Side-chain changes in a minibinder designed against MipA

The target is the structural protein MipA from an unclassified Marinomonas, possibly a single domain of it: MKPIKFLFPLALILNTDLILANSERSIGILVNESSSIYLDTNKDTVFAPFLSYDSDTFFIKQRSIGYHLTNYLDASIAYKDNFFDPDDSTNADMQLLDRRKGGVYVKGSLRASIFNATIEQDISGRHDGYSIQAGVHLPLYSALEAPLIVRGSIDYIYMDEQMSEYLYSVSASESARTSGRIANFSIKDTTAIKYGLRTISPITNNLNIVTILNYVRYSDEVNSSPIVSKNYNYSGTILANYTF

The starting binder is a three-helix chain of 65 residues: MDSFVKRFVMDFLEFYSIEELEEQIKKAEKLMEKNKGDPIRASALRFMYNMFKRALAAQKRREAQ

This is the structural model for those sequences.
Amino acid sequence: MKPIKFLFPLALILNTDLILANSERSIGILVNESSSIYLDTNKDTVFAPFLSYDSDTFFIKQRSIGYHLTNYLDASIAYKDNFFDPDDSTNADMQLLDRRKGGVYVKGSLRASIFNATIEQDISGRHDGYSIQAGVHLPLYSALEAPLIVRGSIDYIYMDEQMSEYLYSVSASESARTSGRIANFSIKDTTAIKYGLRTISPITNNLNIVTILNYVRYSDEVNSSPIVSKNYNYSGTILANYTF
Amino acid sequence: MDSFVKRFVMDFLEFYSIEELEEQIKKAEKLMEKNKGDPIRASALRFMYNMFKRALAAQKRREAQ
């Protein structure tokens, strides 16, 4: 299990539950599996606790804290895991590269009917760049008899040059550490298309199984990077979630 | 006010008409009765019933404006 980085939010949730009567809380466990676009880098399987608190004005959800500005506009701060860890690669040259560290992002999110848009800005000094995600989120299927609810999504993602360079470039010093076997490489801004599927299956009035599947296909120039072996990845999450 | 899960379900049900929600409520009532002998399944169906009822009330408020 990863170290608990939400100890302060958890303490806040426990202290505020008695004061905020119109709020709802949940805890659970999740398993996530995600593939990597990076050369010879193993897919990652993570087991983690899930924690959330939500009220009319603010929310805590896993590793994010946010504020409901209106019914359709949120502002939040979230932590993201590393994008690439050299230790996860079986390629000796990839192991000599700098980690593409995660960090802290500020986010703005808008929902208008089926339309969704999010902007994210690195505020932790990793790349200082931003991304924009916009798309449609639609009801796809329900079966009351199960019960089961399914939503799908298609989103366009734009990543600015600073973010794209951080993720996909190879610096001269990195290339030199590999004796040039991994070439120096520069890239400008990039795009991607994200296909998502999310399901909820109630087990009881309080217990739900949530499944989240994502597939991302990056623009072709991402595949030109010598540290990228494919221009797509996938992730899947199963969450058992109890609300109270 | 609502958990992450309940928000997801309400967003899904936002696209249902009043007639569709009333139909689903009736189906949920029938299914809960049919499954009285299975309290876990009946409880899952009650979750959906409660969500349909909430969505119906919300849709009626929107159409009254």

In the starting model, binder helix 1 lies across target strands that present hydrophobic Ile149, Ile200 and Val210 alongside charged Glu24, Asp54, Arg111 and Arg151. Helices 2 and 3 meet the target loop around Leu144, and helix 3 also meets the stretch from Pro202 to Asn205. All structures and binding effects here are computed from modelled interfaces, not measured. Each design modifies the current lead, initially the starting binder, and is compared with it. Changed residues are always the binder's, and their contact partners are the target's.

The first design is Arg7→Met, in helix 1, where the arginine forms a salt bridge with Asp54 and a hydrogen bond with His68. The modelled interface improves, and this design becomes the current lead. Met7 lies against Arg151 and Arg198, and the binder shifts, gaining hydrogen bonds from its N-terminus to Glu24, Asp54 and Lys61 while its Val5 leaves Ile200. The gain may owe more to this repositioning than to methionine's own contacts.

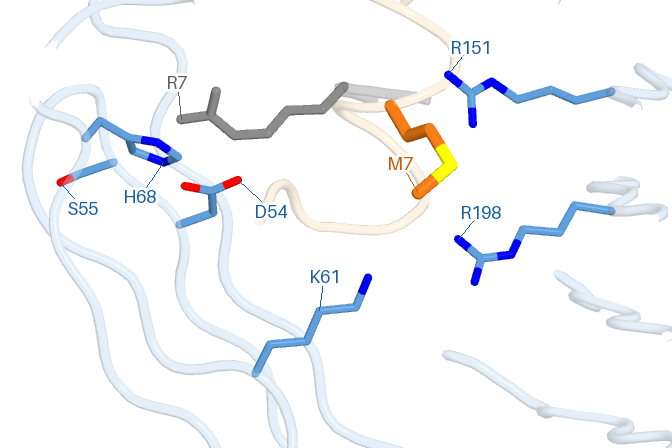
Arg7→Met near Asp54, His68, Arg151 and Arg198, with the old side chain gray, the new one orange and target residues blue. Throughout, dashed lines are the polar contacts of just the one model drawn; the discussion ignores those that don't recur across predictions.

Next is Phe12→Met + Lys27→Glu + Ala28→Leu. Phe12 in helix 1 rests on Ile149, while the two helix 2 residues touch Leu144 and Lys27 also pairs with Glu145. Predicted binding is essentially unchanged, so the lead stays. Met12 only grazes Ile149 and the salt bridge disappears, but Glu27 and Leu28 both contact Leu144. New loop contacts from binder Gln24 and Leu45 may offset the losses.

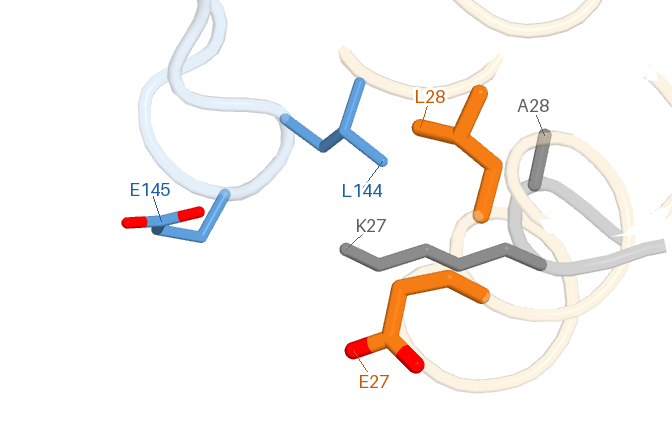
Lys27→Glu and Ala28→Leu beside target Leu144 and Glu145.

Met1→Ser + Asp2→Leu + Phe12→His alters the N-terminal loop and helix 1. In the lead, Met1 touches Phe59 and bonds through its backbone to Asp74, Asp2 bonds through its backbone to Lys61 but sits near the like-charged Asp54, and Phe12 contacts Ile149. The combination is superior by the score and becomes the current lead. The pose shifts again, with Ser1 hydrogen-bonding to Asp54, Ser55 and Asp56, Leu2 making little contact, and His12 settling among Pro139, Ser142, Ile149 and Arg151. Binder Val5 regains Ile200. Relieved repulsion and a better polar fit are plausible reasons, though no single change can be credited.

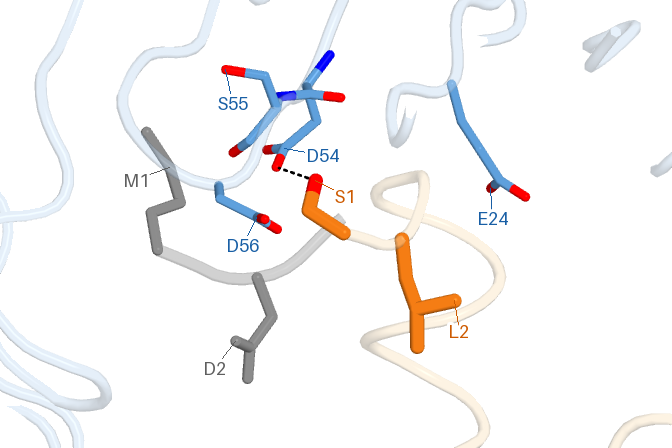
Met1→Ser and Asp2→Leu near target Glu24, Asp54, Ser55 and Asp56, with the old binder laid onto the new pose.

Glu14→Lys reverses the charge of a helix 1 residue that just reaches Ser113. The predicted effect is neutral, and the change is not kept. Lys14 lies against Ser113 and hydrogen-bonds to its backbone, but such a peripheral bond probably gains little over bonding to water.

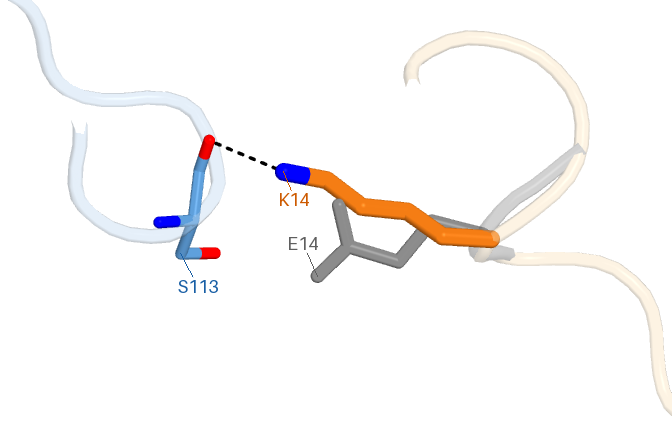
Glu14→Lys beside target Ser113.

In helix 3, Arg46→Gln replaces a side chain in marginal contact with Asn205. The design is level with the lead by the score, and Arg46 stays. Glutamine makes the same faint contact, suggesting that the positive charge matters little here.

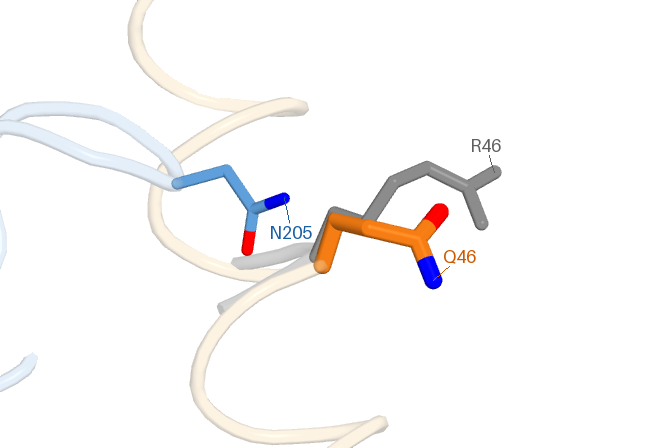
Arg46→Gln beside target Asn205.

Met7→Arg + Ile40→Ala + Arg46→Gln combines that change with two others. Met7 by now only brushes Arg111, and Ile40 in helix 3 rests on Ile203. The modelled interface holds steady, and the lead is retained. Arg7 hydrogen-bonds to His68, Ala40 skims Ile203 and Thr204, and Gln46 remains marginal. Binder Glu14 gains a salt bridge with Arg111 while Ser1 loses its bond to Ser55, so small gains and losses may cancel.

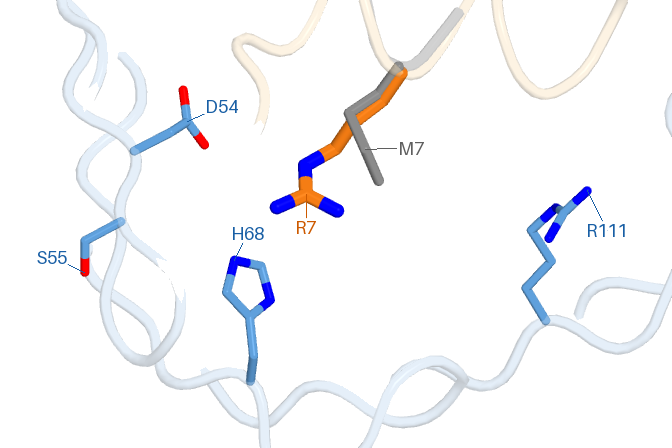
Met7→Arg with target Asp54, Ser55, His68 and Arg111.

Met7→Arg alone again removes the light contact with Arg111. Predicted binding stays about the same, and Met7 is kept. Arg7 recovers its salt bridge with Asp54, accompanied by the same trade at binder Glu14 and Ser1. Methionine's earlier advantage thus appears to depend on the surrounding sequence and pose.

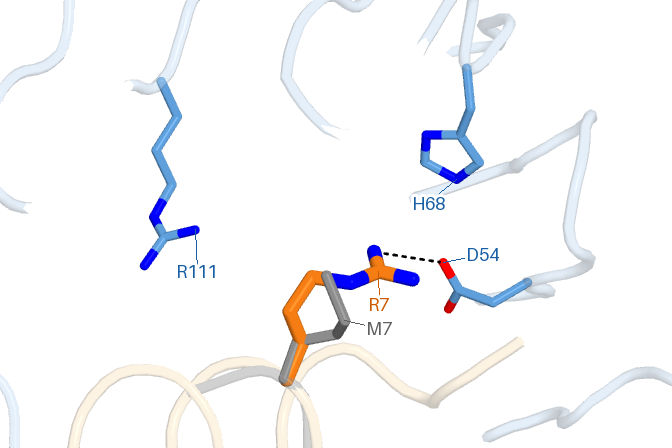
Met7→Arg with target Asp54, His68 and Arg111.

Ile40→Ala by itself trims the side chain resting on Ile203. It is expected neither to help nor to hurt, and it is not adopted. Alanine scarcely reaches Ile203 and Thr204, while binder Ala44 gains Thr204 and Ala28 loses Leu144. A small adjustment of the helices may compensate for the missing bulk.

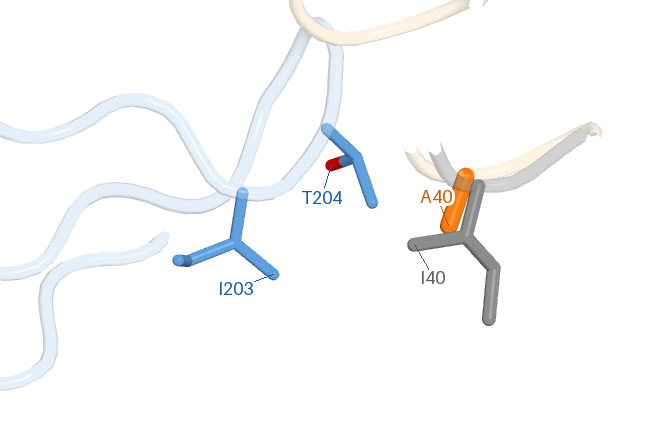
Ile40→Ala beside target Ile203 and Thr204.

Gln24→Glu adds a charge to helix 2, at a residue on the fringe of Leu144. The score does not separate this design from the lead, which stands. The new glutamate is equally peripheral, and binder Lys27 loses both Leu144 and its salt bridge with Glu145. That bridge therefore seems dispensable.

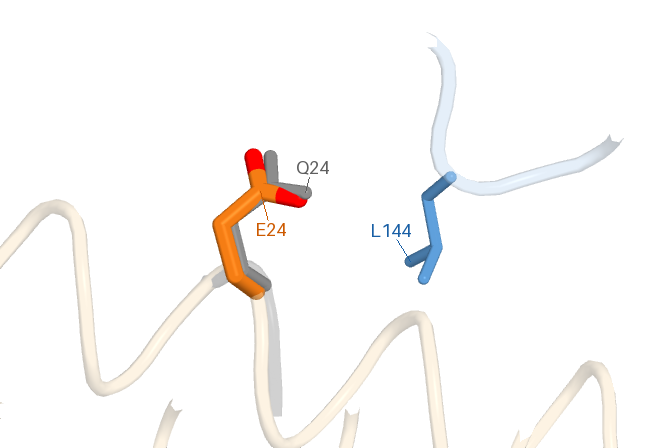
Binder Gln24→Glu beside target Leu144.

Met7→Arg + Ile40→Ala + Arg41→Leu removes the contacts with Arg111 and Ile203 described above, along with hydrogen bonds from Arg41 in helix 3 to the backbone of Glu145 and Ala146. Predicted binding is about unchanged, and nothing is carried forward. Arg7 finds no stable partner, and Ala40 and Leu41 only skim the target loops. Leucine cannot replace arginine's hydrogen bonds, so these probably contribute little, unless the returning salt bridge from binder Glu14 to Arg111 masks their loss.

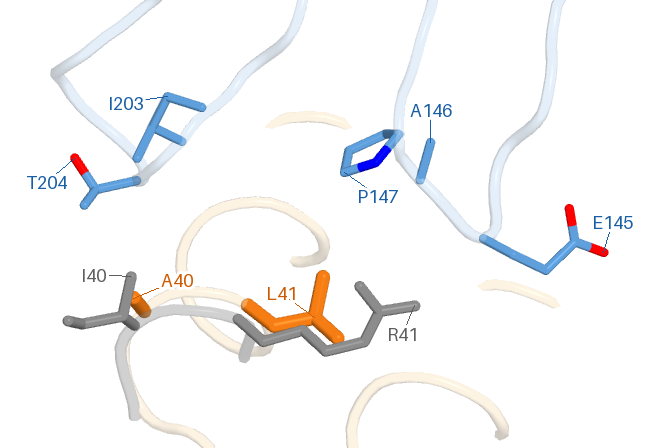
Arg41→Leu and Ile40→Ala near target Glu145, Ala146, Pro147, Ile203 and Thr204.

The next design is Met10→Leu + His12→Phe + Gln24→Glu. Met10 has no consistent partner, His12 sits among Pro139, Ser142, Ile149 and Arg151, and Gln24 borders Leu144. Predicted binding is reduced, so the lead stays. Phe12 extends its contacts to Tyr141 and Val150, and binder Asp11 trades a backbone hydrogen bond with Arg151 for a salt bridge. Because Leu10 remains off the interface and Gln24→Glu is neutral alone, position 12 is the likeliest cause, although it is not isolated. Histidine may suit this partly polar patch better than phenylalanine, despite touching less of it.

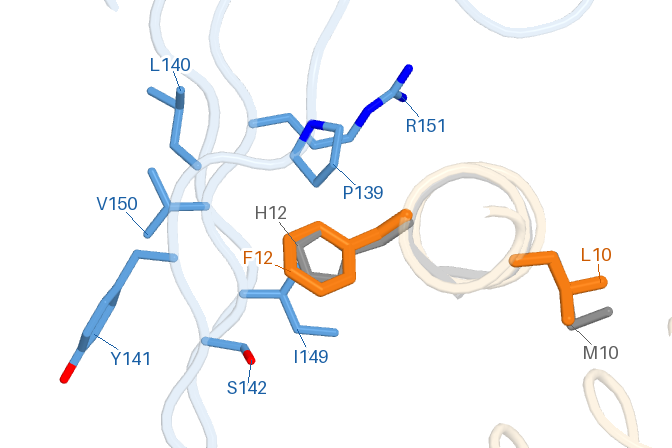
His12→Phe and Met10→Leu, with target Pro139, Tyr141, Ser142, Ile149, Val150 and Arg151.

In Glu14→Asp + Arg41→Gln + Met48→Phe, the outgoing glutamate grazes Ser113, the arginine bonds to Glu145 and Ala146, and the helix 3 methionine nestles among Leu144, Pro147, Ile149 and Pro202. The modelled interface deteriorates sharply, and the design is set aside. Asp14 has no steady contact, Gln41 keeps the bond to Glu145, and Phe48 adds Leu148 to methionine's partners, while binder Ala28 loses Leu144. Since positions 14 and 41 tolerate other changes, suspicion falls on the rigid ring at 48, which may fit less well than a flexible chain.

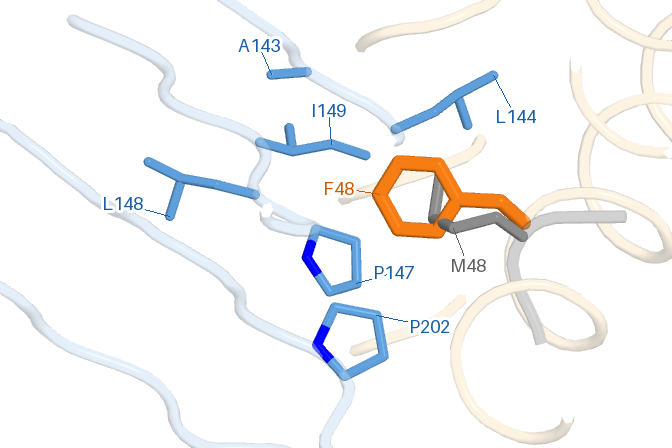
Met48→Phe among target Leu144, Pro147, Leu148, Ile149 and Pro202.

His12→Trp + Tyr16→Gln + Leu31→Ala changes the histidine beside Pro139 and Ile149, a loop tyrosine hydrogen-bonded to Ser142, and a helix 2 leucine lying on Leu144 and Glu145. The predicted effect is strongly negative, and the lead is kept. The model cannot place this binder reliably, so no new contacts can be assigned. Crowding by tryptophan and loss of support at the other two positions are possible causes that cannot be separated.

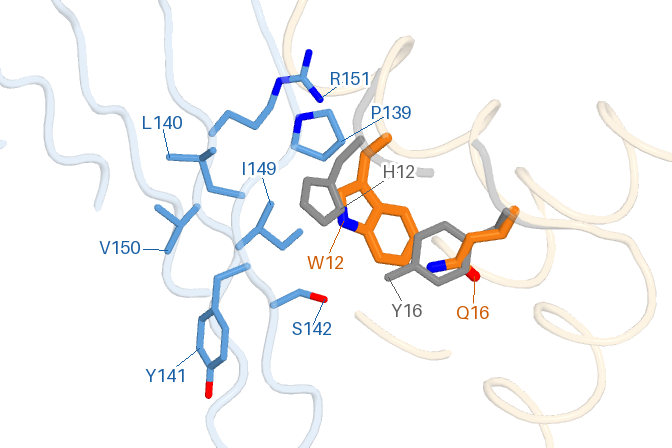
His12→Trp and Tyr16→Gln near target Pro139, Ser142, Ile149 and Arg151, with the variant laid onto the earlier design's pose.

Phe47→Tyr adds a hydroxyl to a helix 3 ring that lies against Pro202 and Asn205, with its backbone hydrogen-bonded to the latter. The change is expected to hurt substantially and is dropped. Tyr47 keeps both neighbours but loses the hydrogen bond, and the distant binder Ser1 loses contacts with Ser55 and Asp56. The hydroxyl may be poorly accommodated and nudge the whole binder, though the local contacts do not fully explain so large an effect.

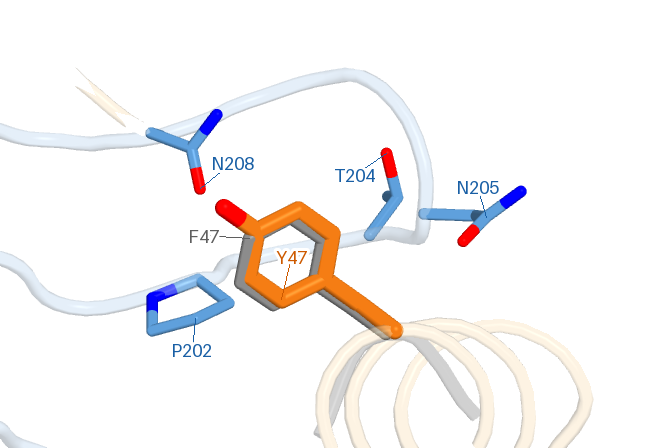
Phe47→Tyr near target Pro202, Thr204, Asn205 and Asn208.

Ser1→Ile + Ala28→Ile + Phe47→Leu replaces the serine bonded to Asp54, Ser55 and Asp56, the alanine on Leu144, and the ring against Pro202 and Asn205. This design is far inferior by the score and is not adopted. The binder takes a different pose, with Ile1 only brushing Asp81, Ile28 still on Leu144, and Leu47 lying along Pro202 to Asn205 without the backbone bond. Loss of the N-terminal hydrogen bonds, the ring at 47, or both could be responsible.

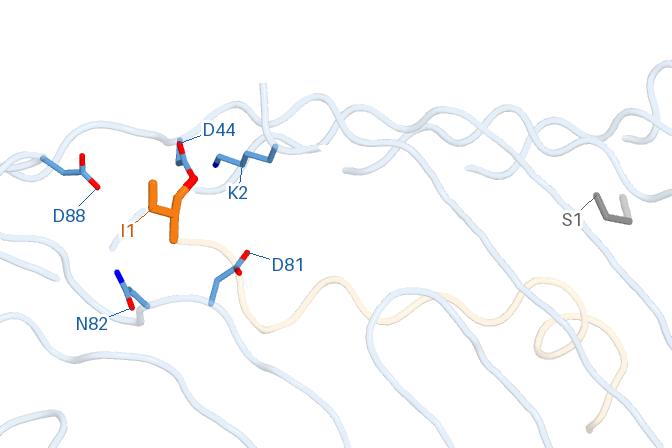
Ser1→Ile with target Lys2, Asp44, Asp81, Asn82 and Asp88, with the old binder laid onto the new pose.

The best design overall carries Met1→Ser + Asp2→Leu + Arg7→Met + Phe12→His. Its interface is confidently modelled, and its predicted binding is greatly improved over the start: SLSFVKMFVMDHLEFYSIEELEEQIKKAEKLMEKNKGDPIRASALRFMYNMFKRALAAQKRREAQ

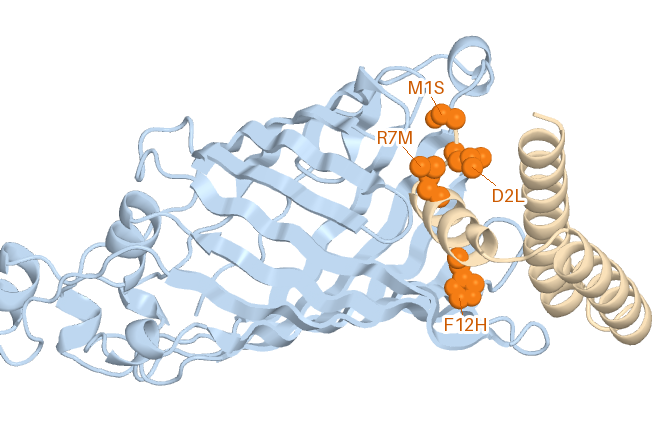
The whole final complex, with the target pale blue, the binder pale orange and side chains that differ from the start as orange spheres.

For this target, the predictions favor a hydrophobic contact surface with well-placed polar anchors. Binder Phe4, Val5, Phe8, Val9 and Phe15 cover a target surface that includes Pro139, Ile149, Ile200 and Val210, while Ser3, Lys6 and Asp11 engage Glu24 and Arg111, though none of these binder residues is varied here. Helix 3 is best served by phenylalanine at 47 against Pro202 and Asn205, and probably by flexible methionine at 48 between Leu144 and Pro202. Evidence from combined changes also favors a small hydrogen-bonding residue at 1, no negative charge at 2 near the target's acidic residues, and histidine at 12, with Tyr16 and Leu31 retained. Positions 7, 14, 24, 40 and 46 tolerate individual changes in the final lead, and peripheral salt bridges bring little predicted benefit. The clearest change to avoid is tyrosine at 47, and the predictions also caution against larger rings at 12, an aromatic residue at 48 and a bulky hydrophobic residue at 1.